Interviewer: What surface does this minibinder cover? These are the sequences.

The target, an ERF superfamily protein: MAEKKNIFETINAVMEEIGAVGKNSRNEKQNYMYRGVDDVMNALNPAFIKHKLFMVPEVVSQKREERQTANGKNTIYSVLSVKYTFYAEDGSSIYTIVPGEGMDSGDKASNKAMSSAFKYACFQVFCIPTEEMQDPDAETPPPSIPVYATDQMRDTFLAECKRIGKPAKAILKFIGAPSLAELTVKQFETAMMNFKKTPSAPTSPPANVPDKADEGLPRNEPTR

The starting binder: SSEDVKKFIKLLIITANNPPERAFMYMQFKTYMNVLGKELGLKSPEEKLKKIEELIRKAFKELGYSEEEFEEFMKEFKEFLKEN

Predicted starting complex, target first:
């Protein structure tokens, strides 16, 4: 029976597929800005369908601000917080909540903000470096900002540490994350591939026990 | 495949609750037209549109929407395509 991939295996498959596009983009430097963002999105779209990665947005909040330009004229900024949920074939999912910002003199600001948020969510999930890419639609270049793991990612990380019998603090130190709160998406996804290769810690024989009566094997650390 | 695209379409229809989410849905449908066009050898925009319209109609029927709701939806989607 063919194995259905979980969400992390699916994300890794998409990343492998778009990695070849990234290499070609580096060879075509005269159009680097357009080949950065738009070329990556053009590669991602068929990969989403091929790997059965479903993606749906939810606008969590929106606000509208009027700002003056350098000329003193008013422009409408739409700022969205958008939750993007990514579903794999086996029903597992992750989500991220990302900002989106759009500017328009009319009613298209929210649509621009949604498009910006979608691109940012994809860059986060598929570990695409924002520093090396320019989006010609962006009002300002994106700063070099770490993309931090979501709460769901952090919970998954902790569960895998428990499964392999390693303290989360030790794994965080090994991968170079200062704390769980500062774990980046890139660090998380790299860790998940390594966890996949790491066998579970040996389980004790089934015991008729509460959480602290596990006999025969000493515990080096408390469970939660 | 066309079945996978239909499932994507259904999911987006049931989750798009406001104009920005509907715009995202239409952007995704445009993407699906192009992917299906490559897979099925469809050359013209008309062929691609007919194919995705077929899948949207099936999705609406499976979700229990009326033919009138489907027709209104397609009018909006076609207007979106003109702008983009």
């Amino acid at each position: 029976m063919a194995e259905k991939k979980n969400i992390f295996e699916t994300i890794n498959a998409v990343m492998e597929e778009i990695g070849a596009v990234g290499k070609n983009s580096r060879n075509e430097k005269q159009n680097y800005m357009y080949r950065g963002v738009d070329d990556v999105m053009n590669a991602l779209n068929p990969a989403f369908i091929k790997h059965k990665l479903f993606m749906v947005p939810e606008v969590v909040s929106q606000k509208r601000e009027e700002r003056q330009t350098a000329n003193g004229k008013n422009t409408i900024y739409s700022v969205l917080s958008v939750k993007y949920t990514f579903y794999a074939e086996d029903g597992s999912s992750i989500y991220t909540i990302v900002p989106g910002e759009g500017m328009d003199s009319g009613d298209k600001a929210s649509n621009k903000a949604m498009s910006s948020a979608f691109k940012y969510a994809c860059f986060q999930v598929f570990c695409i470096p924002t520093e090396e890419m320019q989006d010609p639609d962006a009002e300002t270049p994106p700063p070099s900002i770490p993309v931090y793991a979501t709460d769901q990612m952090r919970d998954t990380f902790l569960a895998e540490c428990k499964r392999i019998g390693k303290p989360a603090k030790a794994i965080l130190k090994f991968i170079g994350a200062p704390s769980l709160a500062e774990l980046t998406v890139k660090q998380f996804e790299t860790a998940m591939m390594n966890f996949k290769k790491t066998p579970s810690a040996p389980t004790s024989p089934p015991a008729n026990v509460p959480d602290k009566a596990d006999e025969g094997l000493p515990r080096n650390e408390p469970t939660r | 495949s066309s079945e996978d695209v239909k499932k994507f379409i259904k999911l987006l229809i049931i989750t798009a609750n406001n104009p920005p989410e509907r715009a995202f849905m239409y952007m995704q449908f445009k993407t699906y037209m192009n992917v299906l066009g490559k897979e099925l050898g469809l050359k013209s925009p008309e062929e691609k549109l007919k194919k995705i319209e077929e899948l949207i109609r099936k999705a609406f029927k499976e979700l229990g929407y009326s033919e009138e709701e489907f027709e209104e939806f397609m009018k909006e989607f076609k207007e979106f395509l003109k702008e983009n």

Designer: Two binder helices lie across a largely nonpolar patch, running from the target helix bearing N45 and I49, over the strand from F54 to V59, to the helix bearing M114 and F118. All structures and effects here come from models, without experimental testing. Each variant is compared with its parent, the best design so far.

Interviewer: What does N18→L do in the binder's loop?

Designer: Its predicted effect is neutral, so the parent stays. N18 only grazes target V59, and leucine finds no lasting partner, which suggests the position contributes little.

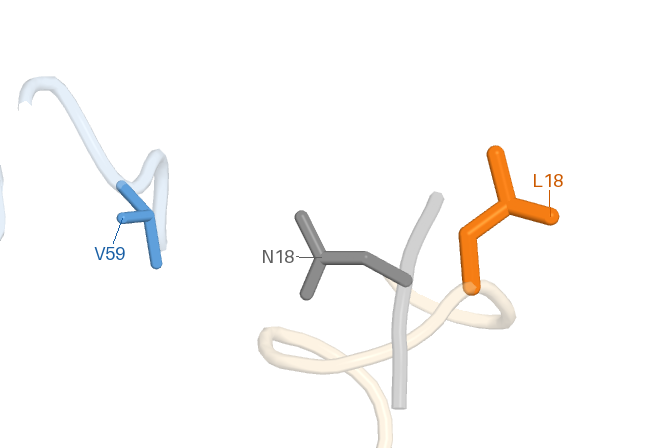
N18→L beside target V59, with the old side chain gray, the new one orange and target residues blue. Here and below, any dashes link polar atoms that lie close in one sampled model; the text follows the consensus of the predictions, so the two can differ.

Interviewer: And F8→I/V35→A, one substitution in each helix?

Designer: The effect is strongly negative, with no reliable complex predicted. In the parent, F8 rests against target I49, K52, L53 and F54, and V35 against P46 and I49. Shrinking both probably strips packing from around I49.

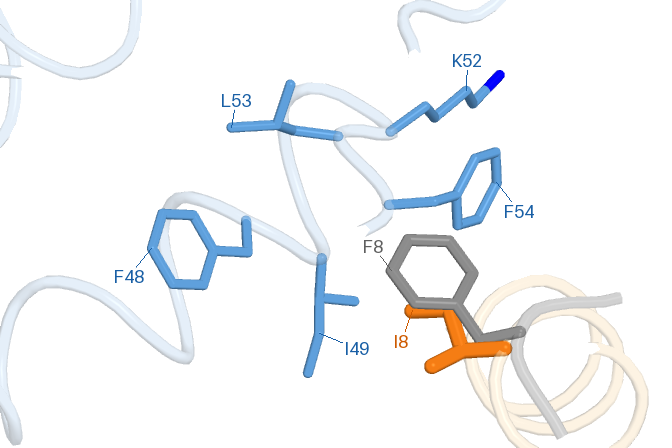
F8→I with target I49, K52, L53 and F54.

Interviewer: How does T31→E fare in the second helix?

Designer: It has a large negative predicted effect. Threonine sits against target N45, whereas the glutamate variant has no dependable placement. A negative charge may be hard to accommodate there.

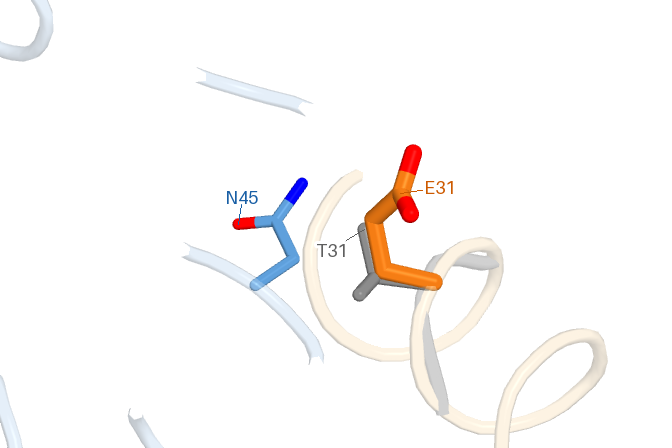
T31→E near target N45.

Interviewer: What about E21→P, early in that helix?

Designer: Strongly negative; the predicted binding mode becomes uncertain. E21 lies against target V59 and hydrogen-bonds to its backbone. Proline's side chain cannot make that bond, and it may also distort the helix.

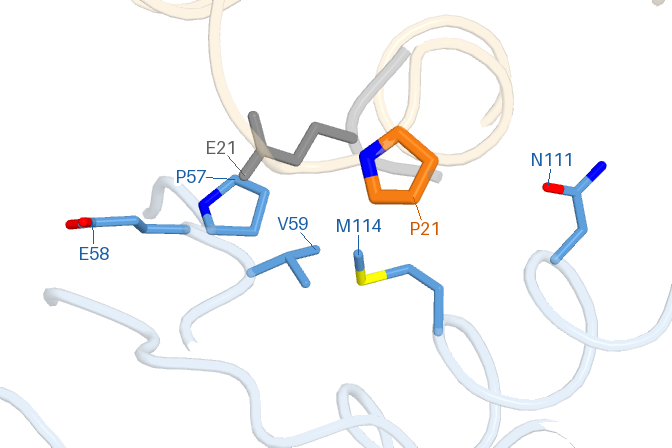
E21→P with target P57, E58 and V59.

Interviewer: What follows from L11→V/A23→P?

Designer: A large negative effect, without a trustworthy modelled complex. L11 meets target F54, and A23 meets N111. Valine may fall short, or proline may disrupt the second helix; the pair leaves either possible.

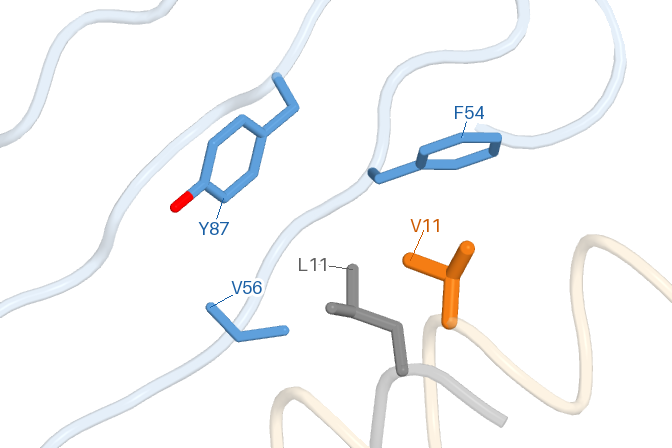
L11→V near target F54 and V56.

Interviewer: And P19→H, where the second helix begins?

Designer: The predicted effect is strongly negative, and no clear docking emerges. P19 has no stable target partner, so contacts don't explain this. Its rigid ring may help shape the helix start.

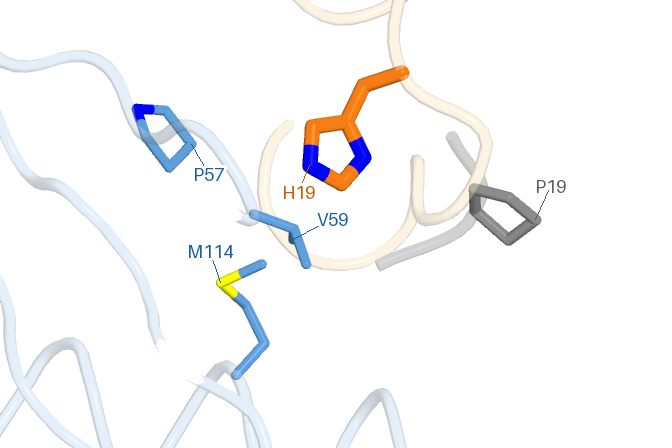
P19→H with target P57, V59 and M114.

Interviewer: How does E21→D/F24→I compare?

Designer: It is heavily negative, leaving the binder's placement unresolved. The parent's F24 nestles among target P57, Y84, M114 and F118. Isoleucine may underfill that hollow, while the shorter aspartate may miss the V59 backbone.

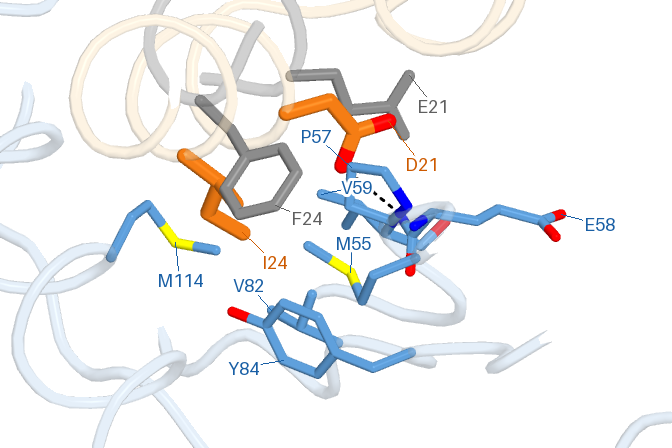
E21→D/F24→I with target P57, V59, Y84 and M114.

Interviewer: What happens with L11→E/F24→M?

Designer: The effect is strongly negative, and the modelled complex is unreliable. Glutamate would put a charge against target F54, where leucine offers a nonpolar surface. Methionine would replace a flat ring with a flexible chain beside Y84 and F118. Either could be costly.

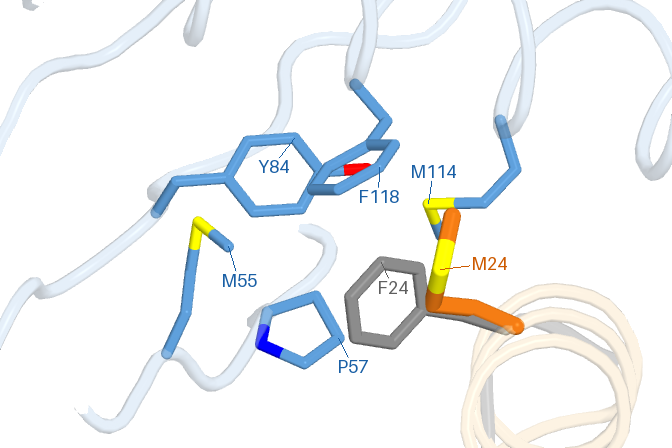
F24→M among target P57, Y84, M114 and F118.

Interviewer: And F8→L/Y32→M?

Designer: That has a large negative effect, with no convincing arrangement predicted. F8 and Y32 both touch target I49 in the parent. Their replacements remain hydrophobic, so ring shape or size probably matters at one or both positions.

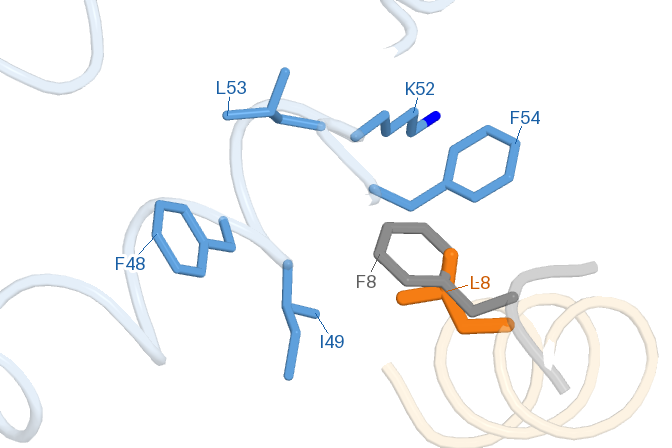
F8→L with target I49, K52, L53 and F54.

Interviewer: What does T15→S/P20→V do?

Designer: Its predicted effect is negative. Serine lacks threonine's methyl group and hardly reaches target V56. V20 keeps proline's contact with M114 and adds V59, while binder M27 picks up M114 and S115. The thinner packing at position 15 may outweigh these gains, though the substitutions aren't separated.

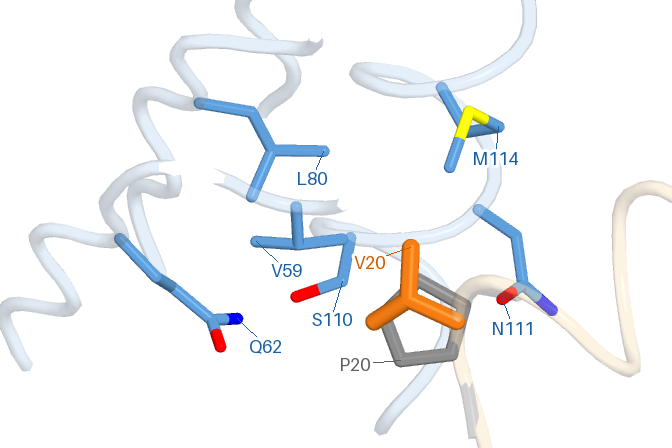
P20→V with target V59, S110 and M114.

Interviewer: What about T15→M/E21→I?

Designer: Strongly negative, with no settled position for the binder. Methionine may crowd target V56, where threonine fits, and isoleucine cannot reproduce glutamate's hydrogen bond to V59.

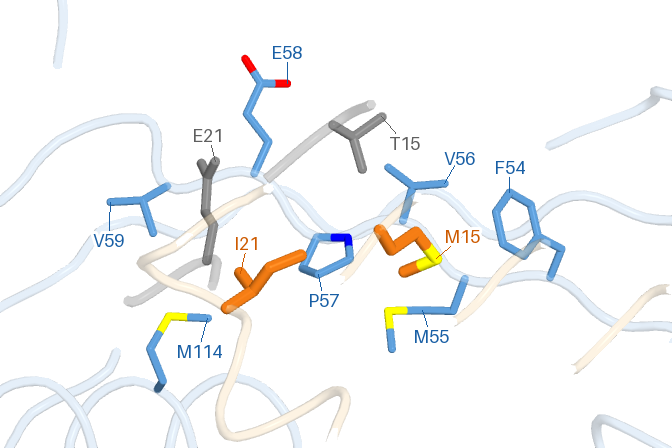
T15→M/E21→I along target F54 to V59.

Interviewer: And T15→I alone?

Designer: The predicted effect is negative. Isoleucine keeps target V56 and adds F54. Elsewhere, binder F24 and M27 gain packing and D4 forms a salt bridge with target K52, while P20 loses M114. The contacts don't readily explain the outcome; a larger side chain may shift how the helices sit.

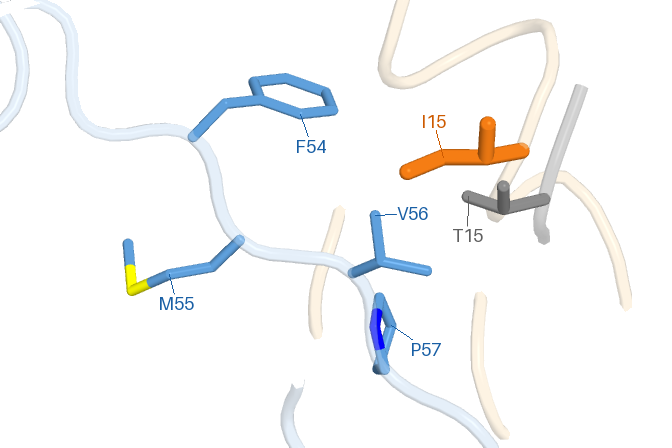
T15→I beside target F54 and V56.

Interviewer: How does P20→L/E21→Q fare?

Designer: The predicted effect is positive, and this becomes the parent. Where proline touches only target M114, leucine also reaches V59 and S110. Q21 hydrogen-bonds to the backbone of P57 in place of V59; its amide can donate to a backbone carbonyl, which charged glutamate cannot. Binder F24 also gains target M55, and M27 gains S115. Broader packing and the new bond could both contribute.

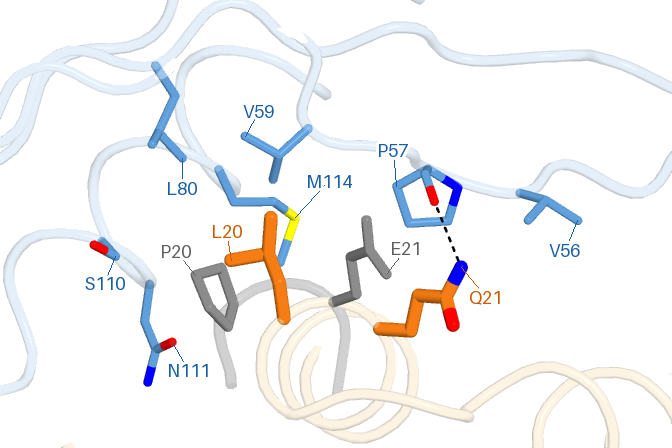
P20→L/E21→Q with target P57, V59, S110 and M114.

Interviewer: What does F8→Y/M27→Q do to that parent?

Designer: It has a large negative predicted effect. Y8 gives up phenylalanine's contact with target I49, lying against K52 and F54 and hydrogen-bonding to the backbones of K52 and L53. Q27 loses methionine's contact with S115 and finds no replacement. The new bonds apparently don't repay making these two positions more polar.

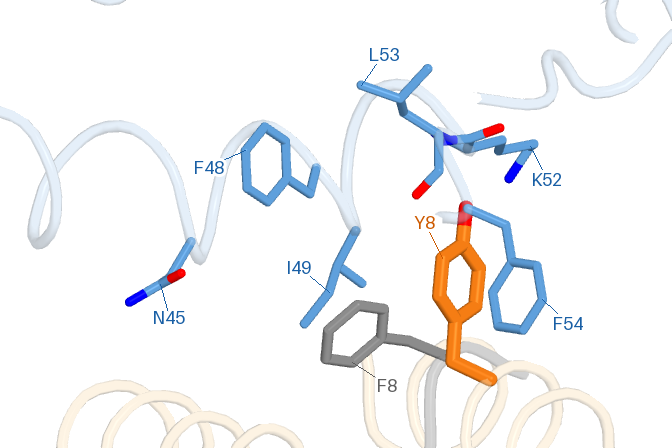
F8→Y with target I49, K52, L53 and F54.

Interviewer: And A23→F/T31→R?

Designer: This pair has a positive predicted effect and is carried forward. Alanine only brushes target N111 in the parent, whereas phenylalanine covers N111 and M114. Arginine keeps threonine's contact with N45 and extends to F118. Both seem to fill available space, so neither can take sole credit.

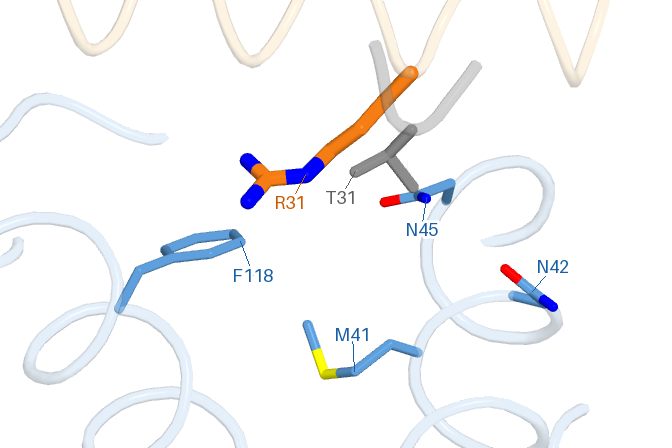
T31→R with target M41, N42, N45 and F118.

Interviewer: What comes of F8→N/L11→F?

Designer: The effect is strongly negative, and no credible complex is predicted. Small, polar asparagine is a poor stand-in for the ring spanning target I49, K52, L53 and F54. Phenylalanine at 11 may also be too bulky for leucine's place against F54.

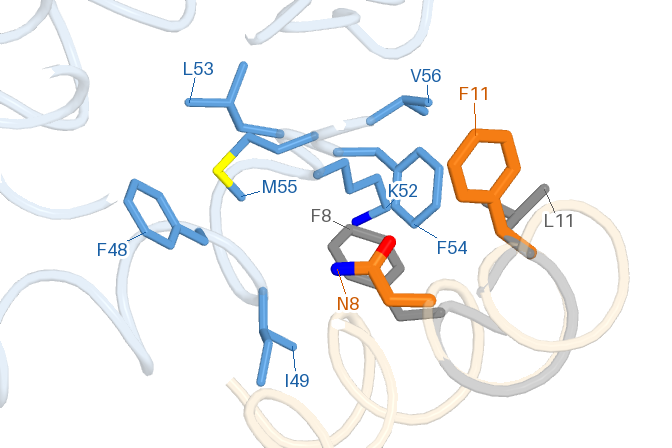
F8→N/L11→F with target I49, K52, L53 and F54.

Interviewer: And L11→F/F24→W?

Designer: A large negative effect, with the docking left uncertain. The parent's F24 fits among target M55, P57, Y84 and F118, where tryptophan may be too wide. But L11→F, beside target F54, is shared with the previous variant and could account for both outcomes.

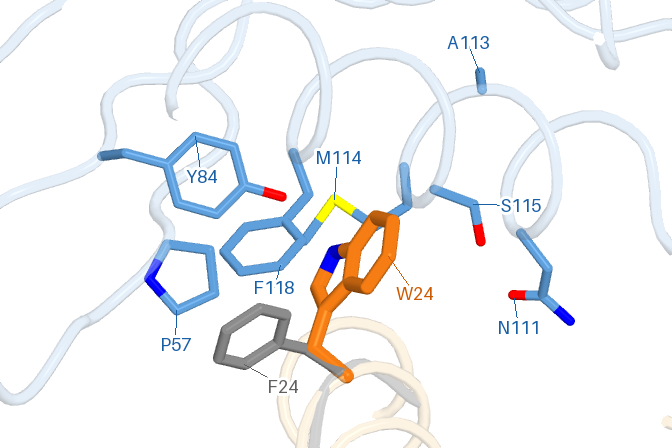
F24→W among target P57, Y84, M114 and F118.

Interviewer: What does R31→S do?

Designer: Its predicted effect is positive, so it is kept. Arginine lies against target N45 and F118; serine instead touches M41 and hydrogen-bonds to its backbone and to N42 and N45. Binder F24 and M27 also gain M41, and F8 gains F48, although V5 loses I49 and F24 loses M55. The small hydroxyl side chain probably lets the helices settle closer while satisfying polar partners.

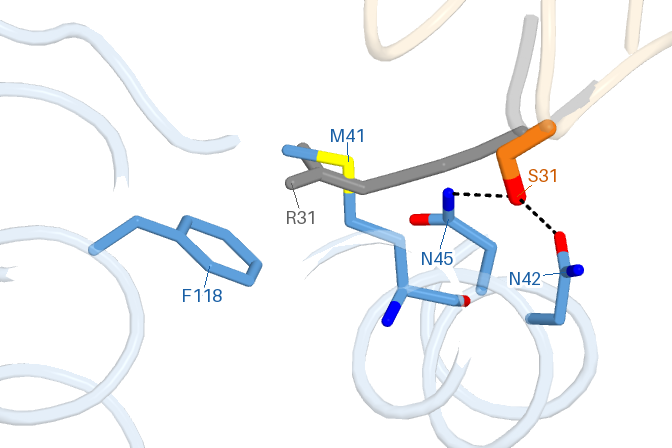
R31→S with target M41, N42, N45 and F118.

Interviewer: Which design is best overall?

Designer: The one carrying P20→L/E21→Q/A23→F/T31→S. Its predicted effect relative to the start is strongly positive, and its interface is modelled with confidence.

Its sequence is: SSEDVKKFIKLLIITANNPLQRFFMYMQFKSYMNVLGKELGLKSPEEKLKKIEELIRKAFKELGYSEEEFEEFMKEFKEFLKEN

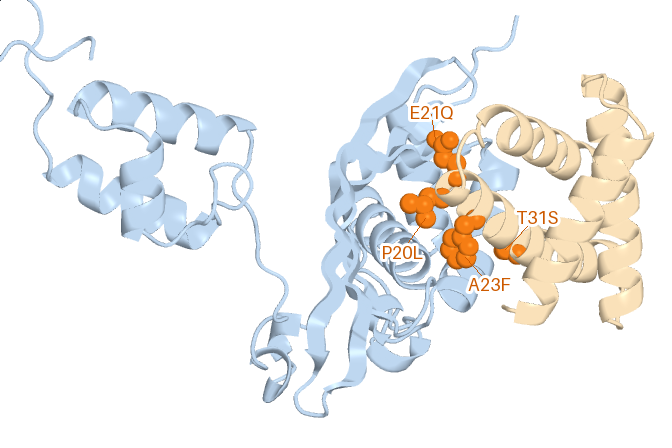
The final complex, with the target pale blue, the binder pale orange and side chains that differ from the start as orange spheres.

Interviewer: What does this target want from a binder?

Designer: The predictions favor a closely fitted hydrophobic core. Binder F8 supplies a ring for target F48 to F54, and F24 another for M41, P57, Y84 and F118. Around them, L11 and L12 cover target F54, the modest T15 suits V56, and Y32 and V35 cover I49. L20 and F23 extend the packing toward target V59 and M114, and M27 reaches V37 and M41.

Polar groups are favored where they have partners: Q21 at the target's P57 backbone, and a small hydroxyl at 31 for M41, N42 and N45. Nearby, binder Q28 and N34 bond to those target asparagines, and K30 forms a salt bridge with D38.

The predictions argue against glutamate at 31, proline at 21, histidine in place of P19 and isoleucine at 15. Every variant altering F8, L11 or F24 also fares much worse, so those are best preserved, although that evidence comes entirely from paired substitutions.